The target is a DUF2282 domain-containing protein from Gammaproteobacteria.

Target sequence: MNLIKTAAAATLLIVSAGSFAAKPTSIVFKGNSETADGTPFAEYTVKCSNGKQMPLTAWDKRRKWCVGEASAENCEKKQIKAAKEACDAA

Starting antibody Fv, numbered sequentially along each chain: VH: QVQLVQSGAEVKKPGASVKVSCKASGYIFTIYYMHWVRQAPGQGLEWMGYIDLDDGETNYHQNFKDRVTMTRDTSISTAYMELSRLRSDDTAVYYCARGIDGLDKKFSFAPWGQGTTVTVSS VL: DIVMSQSPSSLSASVGDRVTITCKSSQSLYDEDDDADDLAWYQQKPGKSPKLLIYWATIRQSGVPDRFSGSGSGTDFTLTISSLQPEDFATYYCQQTYDGATFGQGTKLEIK

Predicted structure:
């Protein structure tokens, strides 16, 4: 009766591949900019533990932090939360 | 470049007051907190309090709240710390330090001023 | 006040060594709203003001070399220098940023 031993090994490989989430290791200011209508924002890069770099944008005197190069969904009040989300998507 | 430049060294007698200035440049002054930290000779760092540079609200460490006053003048991007009723154990280097980017990181400090040595001797 | 205890108080090492410095807080520094630990590390050289290295326990400040890293959570934190350089001989402070600001007593890192 050897059927039980083979099924367990295949299941573990699939679960392992999905458990790595990149984490922020640094958050680097890149510069201030403006939209076409003059709304100021600040550009940041999040360096992630997997070696990738992700854009982060700050608005409203750095009170609002959004993943990506422009105002979009997935904004946070806290820089660290936006940075974690950026690296999760990496 | 973001820079904090402090006033020069002071020598005071016990019972006097000292007022240290910290002039900021290279960033938007009012969107940050300014902190004051001191270091006695051969000792570690001691946080004294902060001022919200936008509205002037202050938060003083319990050890200083009866003797410290923190103010600012936004027209010249300058913060001030005044310590009254000086004692010999107030002899220290006094630093201003800015909170880093993001309001959620107000107690992490960069940059720091160069320090102001205050000597209290009888 | 939250008490911060560093270990060791002083340490001698050679260029190229891997160095670890530990910091323990009297209560958890984990901030549930941020999902992060409110802990910073500073470097200070004689006659100079402190320089921020690490904040939120693990995030490196801009301009800090990647040989510096922070780890730990809750009450136990570690600063690691992976390959010591001549310019790294200094005093290191941890700082809680959870409720006010309290610094550890410092760790002096000296050349051997």
């Amino acid at each position: 009766m050897n059927l039980i031993k083979t099924a367990a090994a295949a299941t573990l490989l699939i679960v392992s591949a999905g458990s790595f989430a990149a984490k922020p290791t640094s958050i680097v200011f890149k510069g201030n900019s403006e939209t076409a209508d003059g709304t100021p924002f600040a550009e940041y890069t999040v360096k992630c533990s997997n070696g990738k770099q992700m854009p982060l944008t700050a608005w409203d005197k750095r009170r609002k932090w959004c993943v990506g190069e422009a105002s979009a969904e997935n904004c946070e009040k806290k820089q660290i939360k936006a940075a974690k989300e950026a690296c999760d998507a990496a | 470049q973001v820079q904090l430049v402090q006033s020069g060294a002071e020598v005071k007698k016990p019972g006097a007051s000292v007022k240290v200035s910290c002039k900021a440049s290279g960033y938007i002054f009012t969107i940050y907190y300014m902190h004051w930290v001191r270091q006695a000779p051969g000792q570690g760092l001691e946080w004294m309090g902060y001022i919200d540079l936008d509205d002037g609200e202050t938060n003083y460490h319990q050890n200083f709240k009866d003797r410290v006053t923190m103010t600012r003048d936004t027209s010249i991007s300058t913060a001030y710390m005044e310590l009254s009723r000086l004692r010999s154990d107030d002899t220290a280097v006094y630093y201003c330090a800015r909170g880093i980017d993001g309001l959620d990181k107000k107690f992490s400090f960069a940059p720091w001023g160069q320090g102001t040595t205050v000597t209290v001797s009888s | 006040d939250i008490v911060m205890s560093q270990s060791p108080s002083s340490l001698s090492a050679s260029v190229g060594d891997r160095v670890t410095i530990t910091c323990k807080s009297s209560q958890s520094l984990y901030d549930e709203d941020d999902d992060a630990d409110d802990l910073a590390w500073y470097q200070q050289k004689p006659g100079k003001s402190p320089k921020l290295l690490i904040y939120w326990a693990t995030i490196r400040q801009s301009g800090v070399p990647d040989r510096f890293s922070g780890s730990g959570s809750g009450t136990d934190f570690t600063l690691t220098i992976s390959s010591l350089q001549p310019e790294d001989f200094a005093t290191y402070y941890c700082q809680q940023t959870y409720d006010g600001a309290t610094f550890g007593q410092g760790t002096k890192l000296e050349i051997k």

All structures and binding effects here are model predictions, and experiments might show otherwise.

## Mutant 1: VL 60

The change is VL arginine 60 to tyrosine, in CDR-L2, where the arginine's backbone hydrogen-bonds to that of target Thr25. As a result, predicted affinity is gained, and this mutant becomes the template, the design on which further changes are made. Tyrosine keeps the bond and also rests against Thr25, which probably explains the gain. Elsewhere, the VL Asp34 backbone bonds to target Lys84, while VL Trp56 leaves target Gln79.

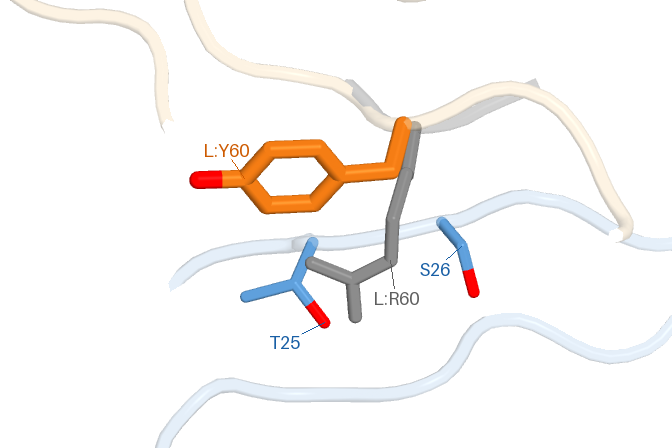
VL arginine 60 (gray) to tyrosine (orange), with target Thr25 and Ser26 (blue). Here and below, any dashes link polar atoms that lie close in one sampled model; a bond that most other predictions lack is treated as absent in the text.

## Mutant 2: VL 60

VL tyrosine 60 to valine replaces the ring lying against target Thr25. Predicted affinity is diminished versus the template. Valine keeps the backbone bond but seems too short to pack. The salt bridge from VH Asp54 to target Lys61 also disappears.

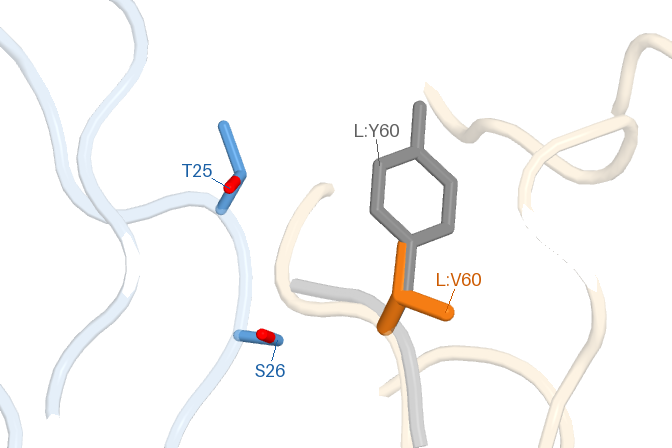
VL tyrosine 60 to valine, with target Thr25 and Ser26.

## Mutant 3: VH 104

VH aspartate 104 to tyrosine alters a CDR-H3 residue that touches target Lys78 and hydrogen-bonds to the target backbone at Gln79 and Ile80. Relative to the template, the modelled interaction is weaker. Tyrosine only grazes target Arg62, and its bulky ring probably cannot replace a compact carboxylate at the start of the target helix.

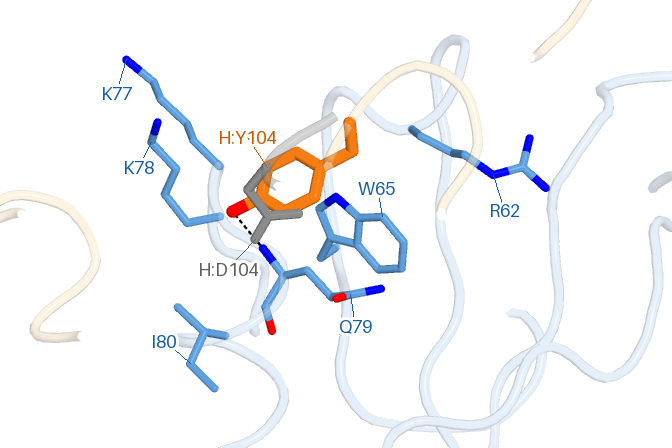
VH aspartate 104 to tyrosine, the old binder superposed on the new pose, with target Arg62, Trp65 and Lys77 through Ile80.

## Mutant 4: VH 104 and VL 60

VH aspartate 104 to threonine, beside target Lys78 through Ile80, accompanies VL tyrosine 60 to valine, at target Thr25. With both, the binder's predicted hold loosens greatly. No reliable bound structure emerges. Valine alone costs less, suggesting that losing the aspartate adds to the damage.

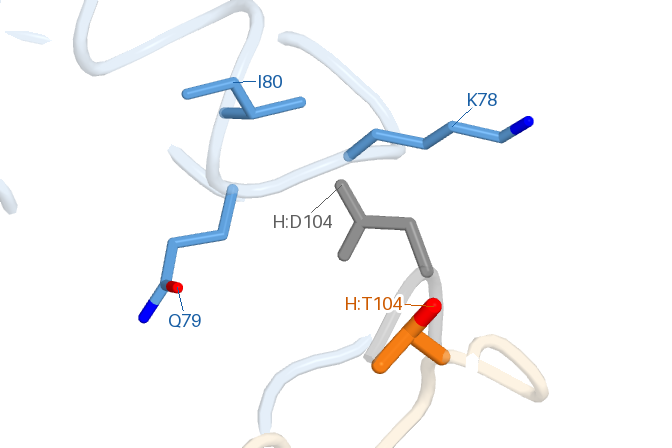
VH aspartate 104 to threonine, with target Lys78, Gln79 and Ile80.

## Mutant 5: VH 108

VH serine 108 to valine affects a CDR-H3 residue without lasting target contact. Set against the template, the mutant's computed binding is superior, and valine is carried forward. It makes no lasting contact either, so the contacts leave the gain unexplained.

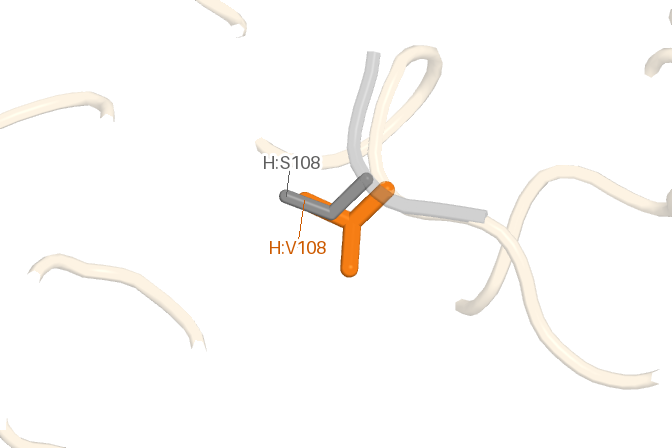
VH serine 108 to valine, with no target residue near enough to draw.

## Mutant 6: VH 28

VH isoleucine 28 to threonine makes a CDR-H1 side chain that brushes target Asn32 smaller and polar. In the prediction, this seems to hurt binding. Threonine finds no stable partner, and VH Asp104 loses its bond to the target Ile80 backbone. Either loss may contribute.

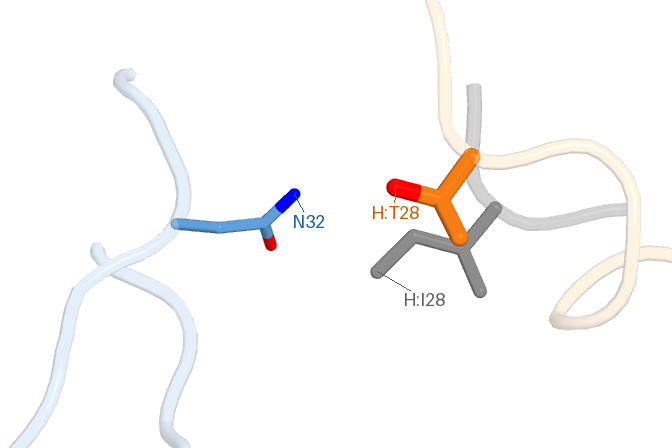
VH isoleucine 28 to threonine, with target Asn32.

## Mutant 7: VL 60

VL tyrosine 60 to glycine strips a residue that lies against target Thr25 and bonds through its backbone to target Thr25 and Ser26. As a result, much predicted affinity is lost. Only the Thr25 backbone bond survives here, and VH contacts with target Lys61 and Arg62 suffer too. Glycine may do worse than valine because it also makes the loop more flexible.

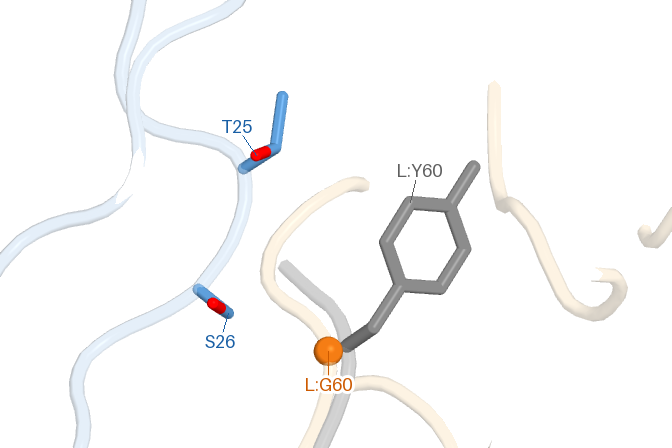
VL tyrosine 60 to glycine, with target Thr25 and Ser26.

## Mutant 8: VH 105

VH lysine 105 to threonine shortens a CDR-H3 residue hydrogen-bonded to target Gln79. Predicted affinity is greatly improved, giving a new template. Threonine hardly reaches Gln79, but VH Asp101 now bonds to it, and VH Asp104 forms a salt bridge with target Lys78. Some contacts with target Arg62 and Arg63 lapse. Removing a positive charge probably frees the aspartates to engage this basic surface more favorably.

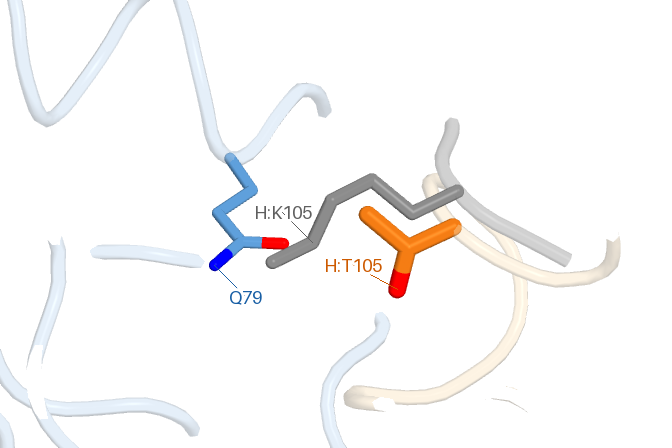
VH lysine 105 to threonine, with target Gln79.

## Mutant 9: VH 101 and VL 34

VH aspartate 101 to leucine comes with VL aspartate 34 to glutamate, in CDR-L1. The first aspartate hydrogen-bonds to target Tyr44 and Gln79; the second pairs with target Lys78 and touches Ile80. Together the changes make the modelled interaction far weaker. Leucine merely skims Gln79, while glutamate meets Lys78 and Ile80 without a salt bridge. Lost polar bonds are the likely cause, though neither change is isolated.

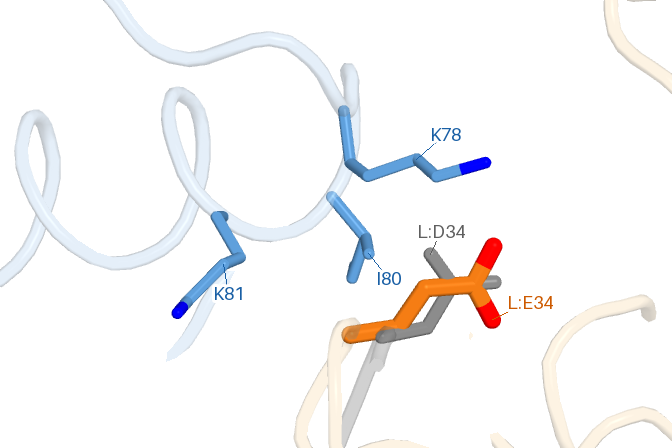
VL aspartate 34 to glutamate, with target Lys78, Ile80 and Lys81.

## Mutant 10: VH 31 and 103

VH isoleucine 31 to aspartate, in CDR-H1, joins VH leucine 103 to proline, in CDR-H3. The isoleucine leans on target Lys61, while the leucine has no consistent partner. With these changes, the predicted hold tightens, and both enter the template. Aspartate forms a salt bridge with target Arg62, and proline nestles against the same arginine. Charge pairing, shape or both could be responsible.

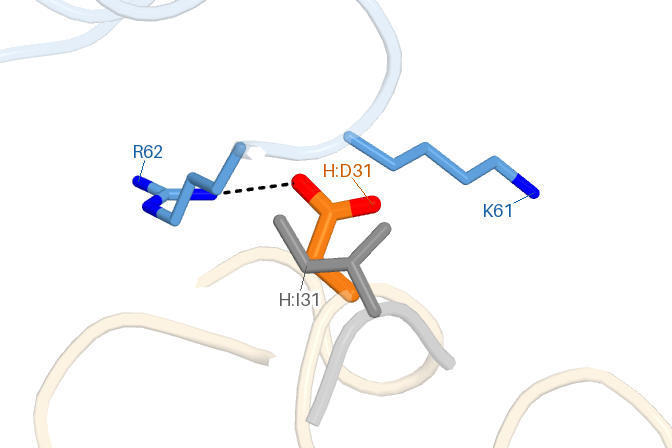
VH isoleucine 31 to aspartate, with target Lys61 and Arg62.

## Mutant 11: VH 28

VH isoleucine 28 to threonine returns, with the isoleucine now packed against target Asn32. Computed binding is about indistinguishable from that of the template, which stays. This time threonine hydrogen-bonds to Asn32, perhaps offsetting the lost packing, although VL Asp34 loses its salt bridge to target Lys78. A change's effect can evidently depend on its surroundings.

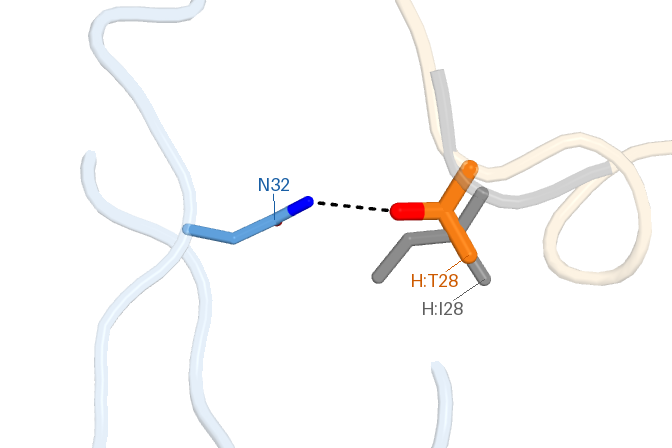
VH isoleucine 28 to threonine, with target Asn32.

## Mutant 12: VH 101

VH aspartate 101 to tyrosine enlarges a residue bonded to target Tyr44, Gln79 and, through its backbone, Arg62. In the model, this seems to hurt binding badly. Tyrosine presses against target Tyr44, Trp65 and Gln79 and bonds to the target Ile27 backbone. The original bonds vanish, however, as does the salt bridge from VH Asp104 to target Lys78. Added packing apparently cannot replace this polar network.

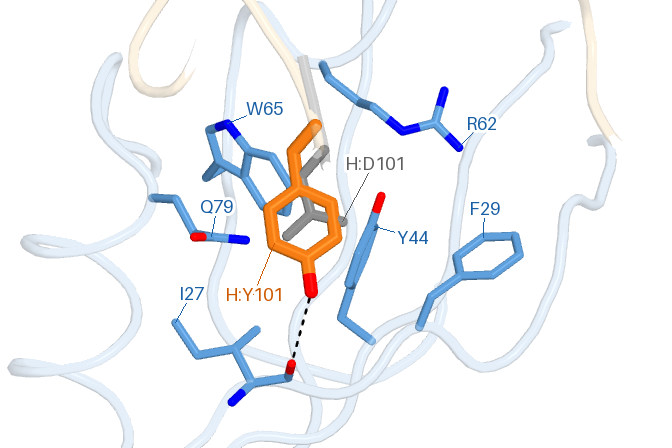
VH aspartate 101 to tyrosine, with target Ile27, Phe29, Tyr44, Arg62, Trp65 and Gln79.

## Mutant 13: VH 32

VH tyrosine 32 to arginine replaces a CDR-H1 residue that touches and hydrogen-bonds to target Arg62. Predicted affinity is neither clearly gained nor lost, and the template stands. The arginine puts like charge beside Arg62, and VL Asp34 loses its salt bridge to target Lys78. A new bridge from VH Asp101 to Arg62 may compensate.

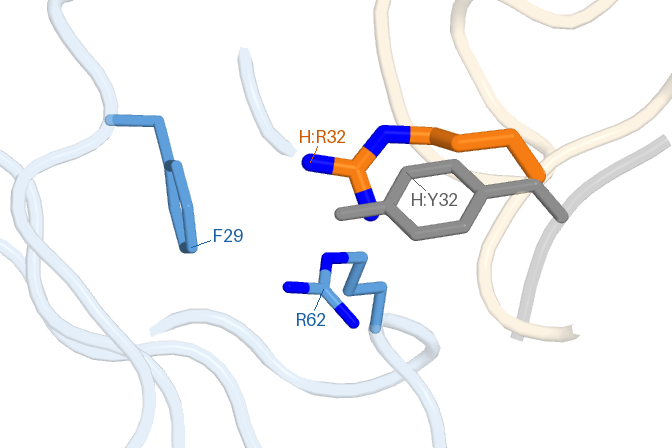
VH tyrosine 32 to arginine, with target Phe29 and Arg62.

## Mutant 14: VH 101 and 103

VH aspartate 101 to leucine is paired with VH proline 103 to threonine. Both old residues contact target Arg62, and the aspartate also bonds to target Tyr44 and Gln79. Expected affinity is sharply diminished. Leucine sits against Gln79 without bonding, and threonine only brushes target Lys61 and Arg63. The missing carboxylate is again a suspect, but its share cannot be separated.

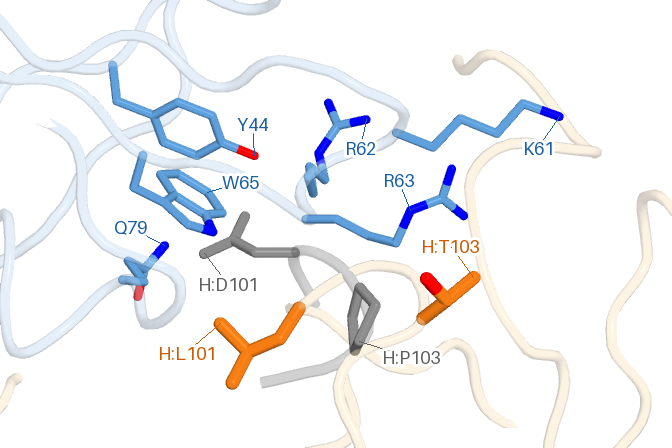
VH aspartate 101 to leucine and proline 103 to threonine, with target Tyr44, Lys61 through Arg63, Trp65 and Gln79.

## Mutant 15: VH 106

VH lysine 106 to proline alters a CDR-H3 residue with no persistent target contact. Relative to the template, the predicted interaction is weaker. Proline also stays clear, while VH Asp101 and Pro103 gain contact with target Trp65 and Arg63, respectively. These contacts do not explain the loss; proline may strain the loop.

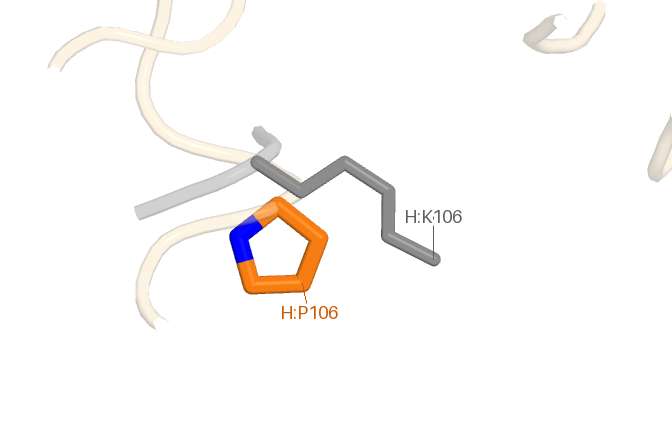
VH lysine 106 to proline, with no target residue near enough to draw.

## Mutant 16: VH 101 and 104

VH aspartate 101 to proline and VH aspartate 104 to serine replace residues that together engage target Tyr44, Arg62, Lys78 and Gln79. With both changes, the predicted hold loosens drastically. The complex cannot be placed with confidence, plausibly because CDR-H3 has lost its acidic anchors.

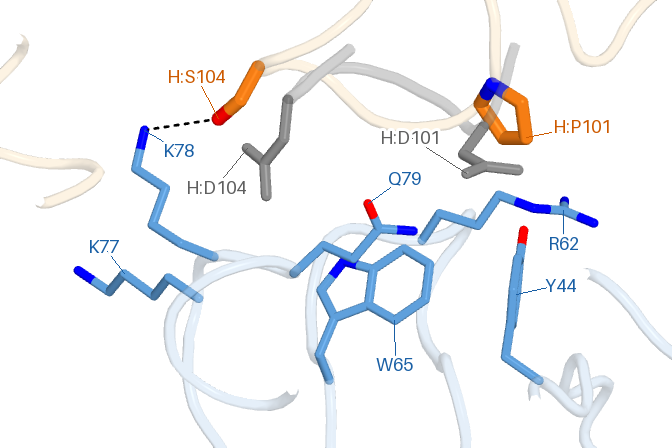
VH aspartate 101 to proline and aspartate 104 to serine, with target Tyr44, Arg62, Trp65 and Lys77 through Gln79.

## What the predictions favor

The best design is mutant 10, with a confidently modelled interface and far better predicted binding than the start. It carries VL Tyr60 and VH Asp31, Pro103, Thr105 and Val108.

Final sequence: VH: QVQLVQSGAEVKKPGASVKVSCKASGYIFTDYYMHWVRQAPGQGLEWMGYIDLDDGETNYHQNFKDRVTMTRDTSISTAYMELSRLRSDDTAVYYCARGIDGPDTKFVFAPWGQGTTVTVSS VL: DIVMSQSPSSLSASVGDRVTITCKSSQSLYDEDDDADDLAWYQQKPGKSPKLLIYWATIYQSGVPDRFSGSGSGTDFTLTISSLQPEDFATYYCQQTYDGATFGQGTKLEIK

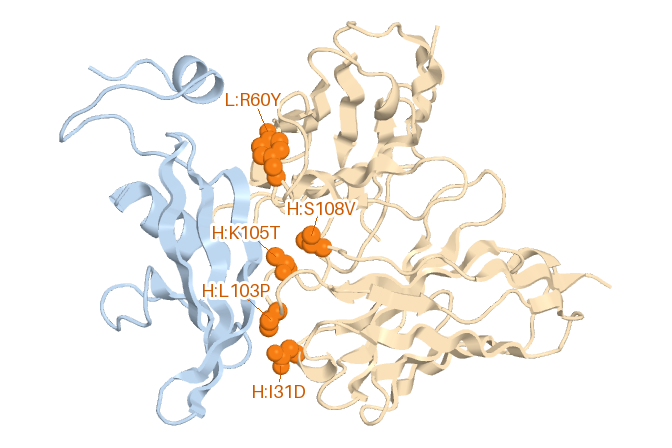
The final complex, with the target pale blue, the binder pale orange and side chains differing from the start as orange spheres.

The predictions favor short acidic side chains against this basic surface. VH Asp101 and Asp104 appear central, bonding to target Tyr44, Lys78 and Gln79. Around them, VH Asp31 and Asp54 pair with target Arg62 and Lys61, and VL Asp34 and Asp35 with target Lys78 and Lys84.

Packing complements the charges. An aromatic ring is favored at VL 60 against target Thr25, while VL Trp56 and Ile59 cover target Ile80. In VH, the predictions prefer threonine to lysine at 105, valine to serine at 108, and Pro103 together with Asp31. VH 32 tolerates arginine, whereas threonine at VH 28 depends on context.

They disfavor replacing either central aspartate, even with a ring that packs more widely, as well as shrinking VL 60 or placing proline at VH 106.